The starting design is a 91-residue minibinder that rests a strand, a loop and a helix against its target, an SCP2 sterol-binding domain-containing protein from a Pseudomonadota bacterium. Every structure and binding outcome here is a computer prediction, not a measurement.

Target sequence: MAERPKPPADITPDDFYLKWLPEQAAAAPDQAAKLKGINAVIQIVLTGEGGGEYYMTIEDGKFSTAKGKAASPKLTITQSVPDWRAINAGTLNPQMAFMSGKLKISGDMSLAMKLGSIMGG

Starting binder: DEIEIDDDVSYFEDKSKKVRRATFKSKGYDIVAVYKPTKKTVVFNMYAYDKNGKLIFRPRYPMVRQPEMTIRDHFIMGLLFFLMDLNAYLQ

A model of the two together, with the target as the first chain:
Amino acid sequence: MAERPKPPADITPDDFYLKWLPEQAAAAPDQAAKLKGINAVIQIVLTGEGGGEYYMTIEDGKFSTAKGKAASPKLTITQSVPDWRAINAGTLNPQMAFMSGKLKISGDMSLAMKLGSIMGG
Amino acid sequence: DEIEIDDDVSYFEDKSKKVRRATFKSKGYDIVAVYKPTKKTVVFNMYAYDKNGKLIFRPRYPMVRQPEMTIRDHFIMGLLFFLMDLNAYLQ
Repeated sequence: MAERPKPPADITPDDFYLKWLPEQAAAAPDQAAKLKGINAVIQIVLTGEGGGEYYMTIEDGKFSTAKGKAASPKLTITQSVPDWRAINAGTLNPQMAFMSGKLKISGDMSLAMKLGSIMGG
Repeated sequence: DEIEIDDDVSYFEDKSKKVRRATFKSKGYDIVAVYKPTKKTVVFNMYAYDKNGKLIFRPRYPMVRQPEMTIRDHFIMGLLFFLMDLNAYLQ
């Protein structure tokens, strides 16, 4: 059984980050339990037409999102809207996107590794 | 070639050469990473050995260097990819 439903293919960044993603987090309490002990703000930057800035906040397992620029994010993840769509659709592997420079990550790499380990394992 | 390596990274063993190695244990495996950085790229060749010293997994992670990241940061991302790939391999 697929563990992670996919968003609609034509979802806007606003609808994805401000509606879809919080709704998925609320519907998956086992995923929320994995985030216990994490307190971080993750900045998302989507470049190009239709893009924008969003940040995700984790407060000891509680997940929320907002539009705009966070004051002091621990991580910043930057990608183009077309690449973001390809990742959501499963046609671009996130590891390959990072390795080819299409997915850019800056900030606390220890946090990035911890989040990846939780989600991957 | 002016690649800089963070000295405090415990998984790097030889910082004087253009080819670096690091060793640490993960899930009872020894991981050796050999890499050759340039200004534009870095390629991590990782070698995973079991408890008996047998090579069981040898992934490669070629990466475009990102301006906001050190070589150590890229290596940490490579370790993440390795751990995810090893976990899938052992399934």

On the binder's fifth strand, Tyr61 and Met63 lie against target Met99, while Val64 forms a backbone hydrogen bond with it. In the following loop, Gln66 hydrogen-bonds to the backbone of target Leu103 and Ile105, and Met69 meets target Phe98 and Met109. The binder's helix covers a largely hydrophobic patch around target Phe98, Met109 and Met113.

Q: What happens with M63Q in the strand and L80P in the helix?

A: The variant scores far below the starting design and cannot be placed reliably. Met63 originally touches target Phe98 and Met99, and Leu80 touches target Met113 and Gly116. Glutamine brings polarity to a greasy patch and proline disrupts helices, so either could be responsible.

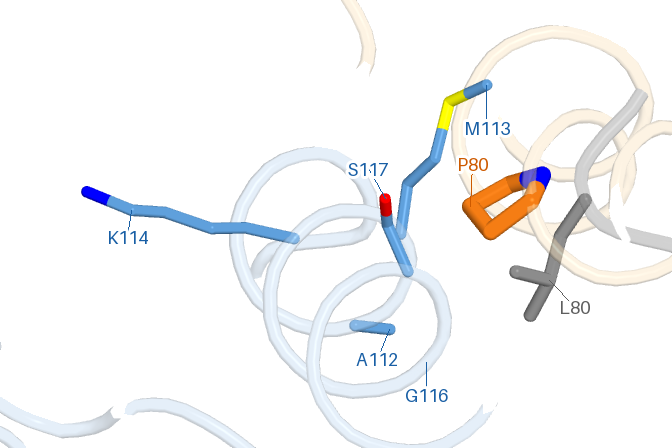
L80P on the earlier pose near target Met113 and Gly116, with the old side chain gray, the new one orange and target residues blue. Dashes in these pictures mark polar contacts in a single prediction; the text counts only contacts that most of the models share.

Q: How does F81L, in the helix, fare?

A: It scores far below the running best, with its position on the target uncertain. Phe81 sits against target Gln95 and Phe98. Leucine is also hydrophobic, so the ring's size and flat shape probably matter.

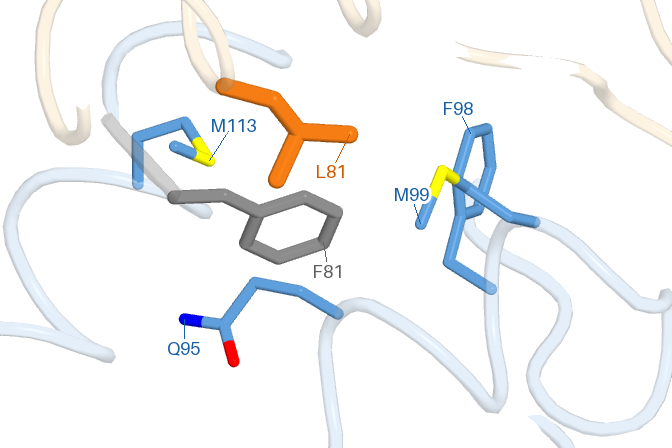
F81L with target Gln95, Phe98 and Met99.

Q: What about two helix tryptophans, I76W and F81W?

A: The pair scores far below the running best, and no dependable complex emerges. Ile76 normally fits against target Met109 and Met113. Extra bulk could crowd this spot or the one Phe81 occupies.

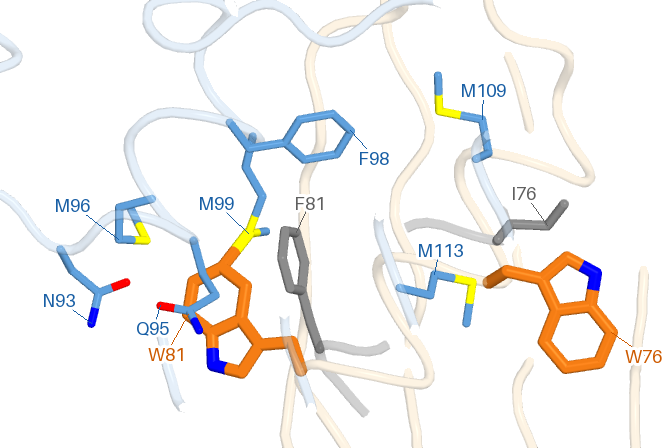
I76W and F81W with target Gln95, Phe98, Met109 and Met113.

Q: Where do L79I and N87L, both in the helix, lead?

A: To a score far below the running best and an unsettled binding mode. Leu79 touches target Met113, while Asn87 has no lasting contact. Isoleucine branches closer to the backbone and may fit less well, though Leu87 could also be at fault.

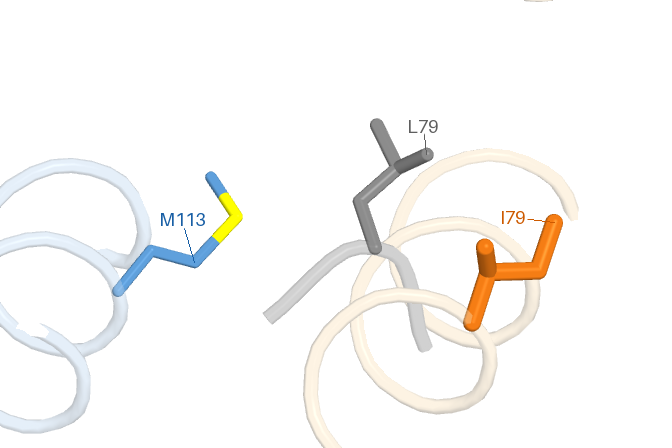
L79I beside target Met113.

Q: And V64Q in the strand with D73T in the helix?

A: Again the variant scores far below, without a trustworthy placement. Val64 bonds to the backbone of target Met99 and touches target Ser100, while Asp73 lies against target Met109. Glutamine could in principle make the same backbone bond, so the old contacts offer no clear culprit.

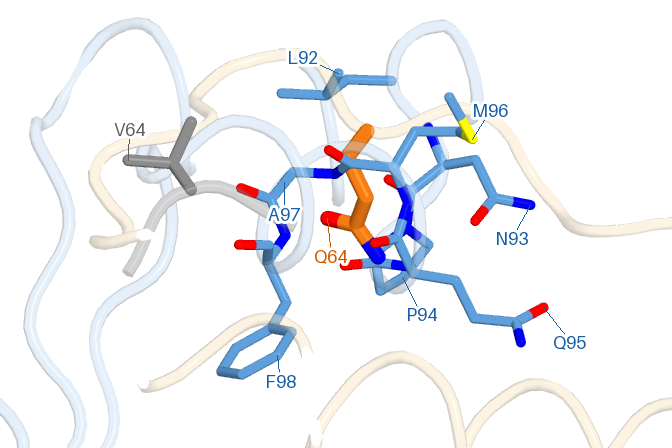
V64Q on the earlier pose near target Gln95, Met96 and Phe98.

Q: What do L80I and L83I do in the helix?

A: They score far below the running best, leaving the docking in doubt. Leu80 covers target Met113 and Gly116, whereas Leu83 only grazes that methionine. Isoleucine is as hydrophobic as leucine, so shape or its weaker preference for helices may explain the loss.

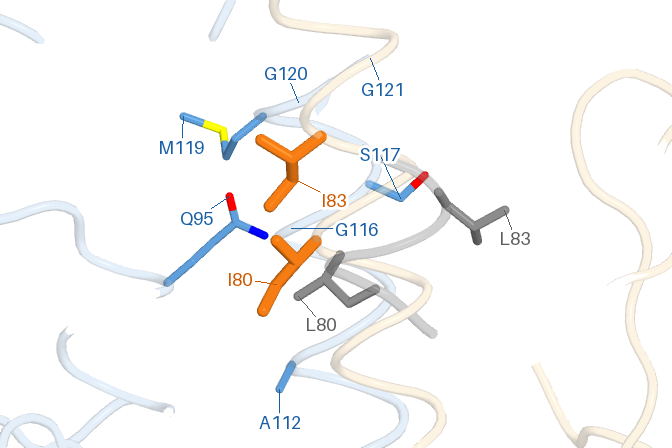
L80I and L83I on the earlier pose near target Ala112, Gly116 and Gly120.

Q: What does D73T do alone?

A: It scores far below the running best and yields no reliable arrangement, so the earlier pair's drop need not involve V64Q. Aspartate is an unusual partner for target Met109, and that contact hardly explains the effect. Asp73 may also support the binder's own structure.

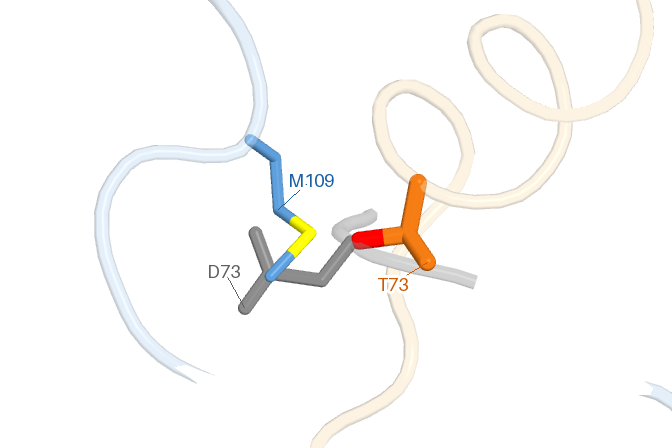
D73T on the earlier pose beside target Met109.

Q: And F81W by itself?

A: This also scores far below, with no convincing placement. Tryptophan keeps an aromatic ring, but the space beside target Gln95 and Phe98 seems to suit phenylalanine's dimensions, with neither leucine nor tryptophan filling it suitably.

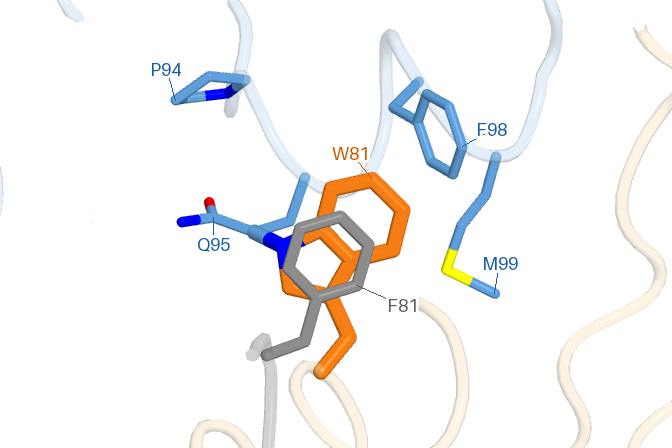
F81W with target Pro94, Gln95, Phe98 and Met99.

Q: What comes of V19K, in a binder loop?

A: It scores above the starting design and becomes the running best. Neither valine nor lysine holds a contact with the target, although binder Ile5 now reaches target Met113. Lysine may suit an exposed loop and help indirectly, but the link is unclear.

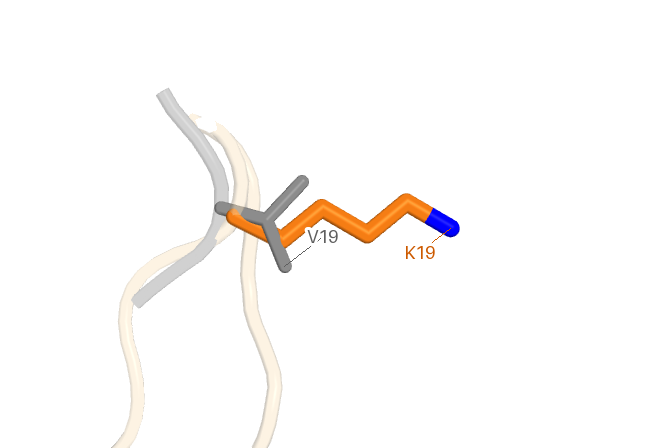
V19K, with no target residue close enough to draw.

Q: With Lys19 in place, how do P59K and Y89H fare?

A: Together they score above the running best, and both are carried forward. Neither position touches the target steadily before or after, so contacts do not explain the gain. Replacing proline could regularize the fifth strand, but the substitution near the helix's end might equally deserve credit.

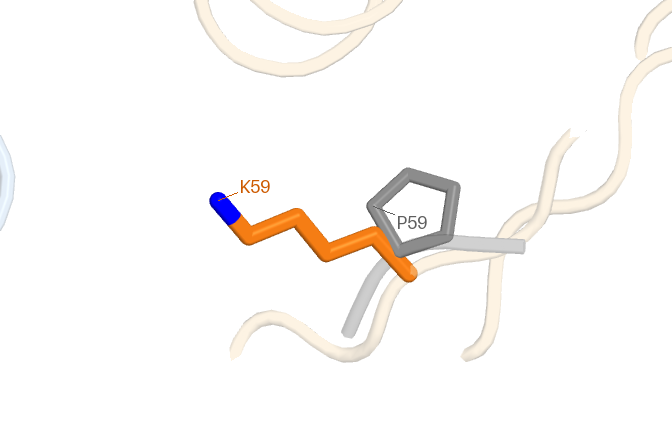
P59K, with no target residue within drawing range.

Q: What follows from H74Y and I76V in the helix?

A: A score far below the running best. His74 brushes target Phe98, and Tyr74 loses that touch. Val76 still meets target Met109 and Met113, and binder Val64 gains side contact with target Met99. The smaller valine may fill its space less well, or the tyrosine may be the problem.

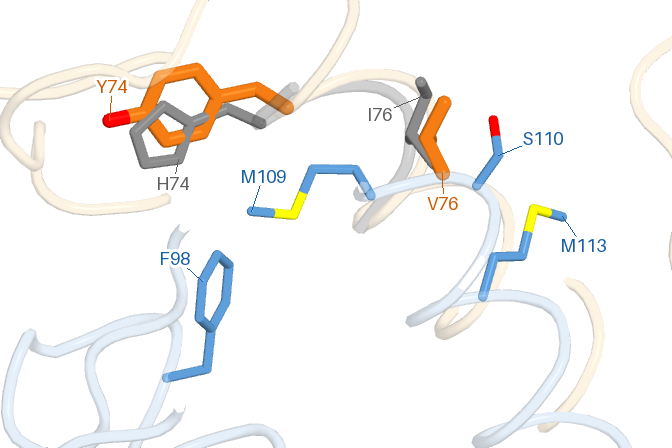
H74Y and I76V with target Phe98, Met109 and Met113.

Q: How does F81Y compare?

A: It scores below the running best, by less than the margins seen with leucine and tryptophan. Tyr81 keeps the contacts with target Gln95 and Phe98. Its similar ring probably preserves the fit, while the added hydroxyl may be awkward to bury.

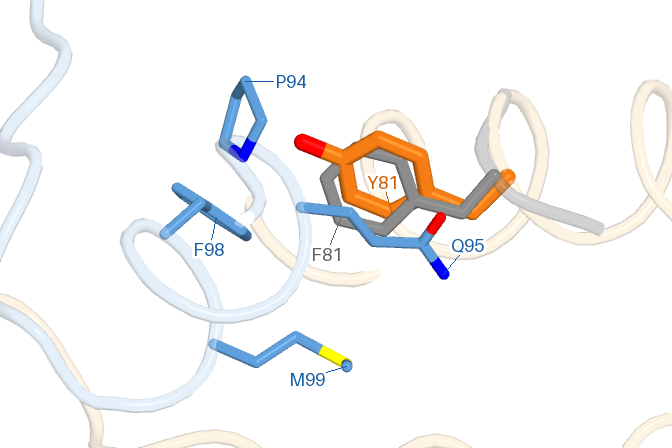
F81Y with target Pro94, Gln95, Phe98 and Met99.

Q: What about I3V in a loop with M84F in the helix?

A: The variant scores about level with the running best, which stays in place. Position 3 has no stable contact either way. Met84 skims target Gln95 and Gly120, while Phe84 settles against that glycine. Binder Glu68 also gains a hydrogen bond to target Ser106.

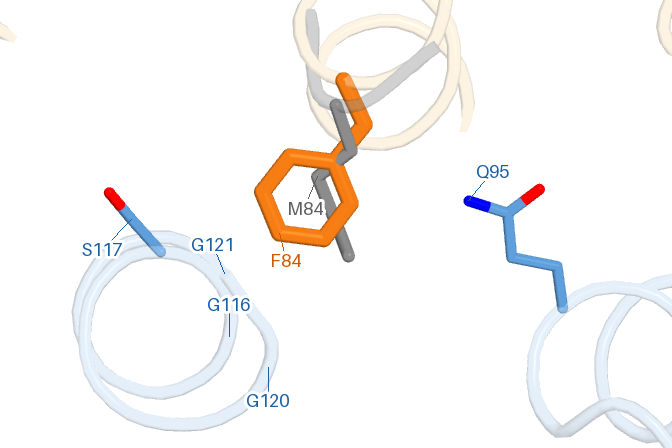
M84F with target Gln95, Gly116 and Gly120.

Q: And M84F without I3V?

A: It roughly ties the running best and is not kept. The ring now lies across target Gly116 and Gly120. Glycines leave room on a helix surface, but covering them more fully brings no predicted benefit here.

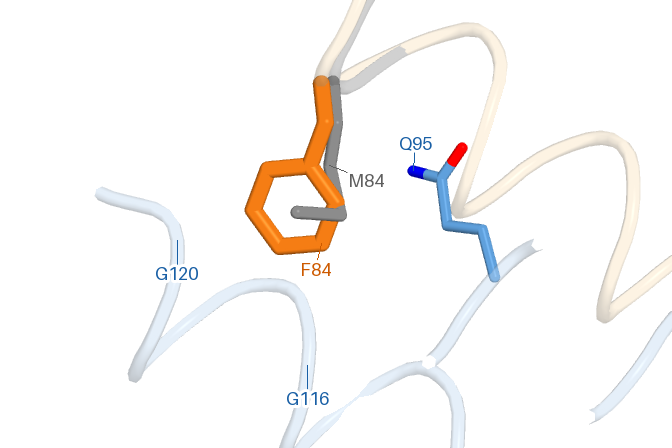
M84F alone, with target Gln95, Gly116 and Gly120.

Q: What is the effect of D6T in a loop and R58E in the fifth strand?

A: The score is essentially unchanged, so neither is retained. Both positions lack steady target contacts before and after, which may be why the charge changes matter little. The bond between binder Glu68 and target Ser106 reappears.

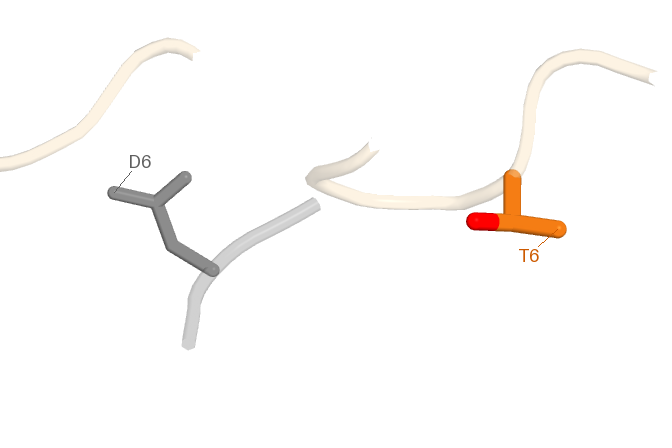
D6T, with the old binder laid onto the new pose and no target residue close enough to draw.

Q: How do E13H and R21V, in the first and second strands, fare?

A: They score about the same as the running best and are left out. Neither the old nor the new residues engage the target consistently. Binder Glu68 again bonds to target Ser106, a reminder that an extra hydrogen bond need not improve a design.

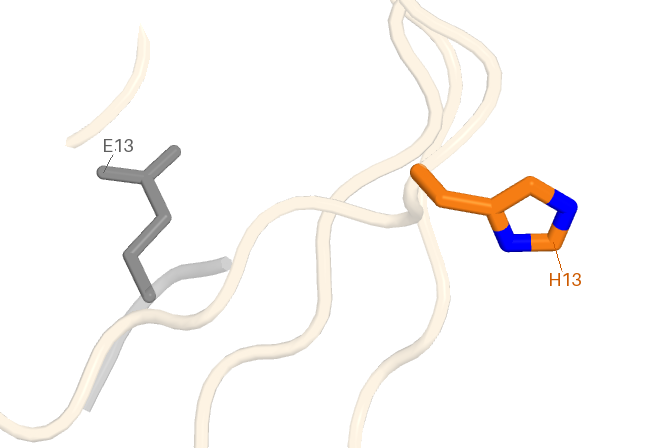
E13H, with the old binder laid onto the new pose and no target residue within drawing range.

The overall best carries V19K, P59K and Y89H and scores far above the starting design. Its confidently predicted interface keeps the original contacts, adding binder Ile5 against target Met113 and binder Glu68 against target Ser106.

Final binder: DEIEIDDDVSYFEDKSKKKRRATFKSKGYDIVAVYKPTKKTVVFNMYAYDKNGKLIFRKRYPMVRQPEMTIRDHFIMGLLFFLMDLNAHLQ

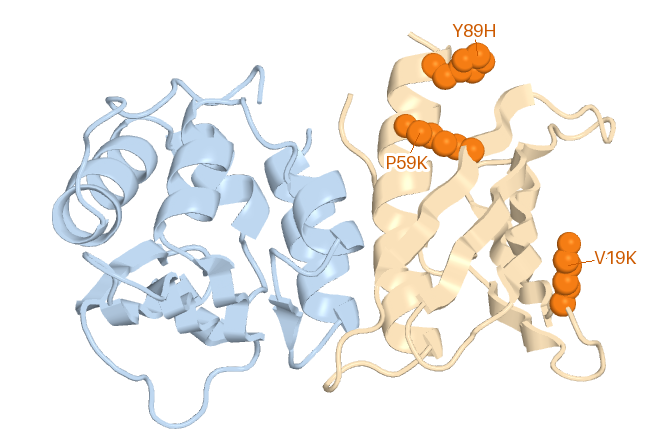
The final complex, with the target pale blue, the binder pale orange and side chains that differ from the start as orange spheres.

For this target, the predictions favor a closely fitted hydrophobic face over its Phe98, Met99, Met109 and Met113. On the binder, Tyr61, Met63, Met69, Ile76, Met77, Leu79, Leu80 and Phe81 supply that face, while the Val64 backbone and Gln66 provide hydrogen bonds.

The firmest preferences, each tested alone, are phenylalanine at binder position 81, over leucine, tryptophan or tyrosine, and aspartate at 73, over threonine. Paired substitutions suggest keeping methionine at 63, isoleucine at 76 and leucine at 79 and 80, and avoiding proline or extra branching near the backbone in the helix. Position 84 accepts methionine or phenylalanine. The predicted gains come from leaving this face intact and placing polar residues at positions outside it.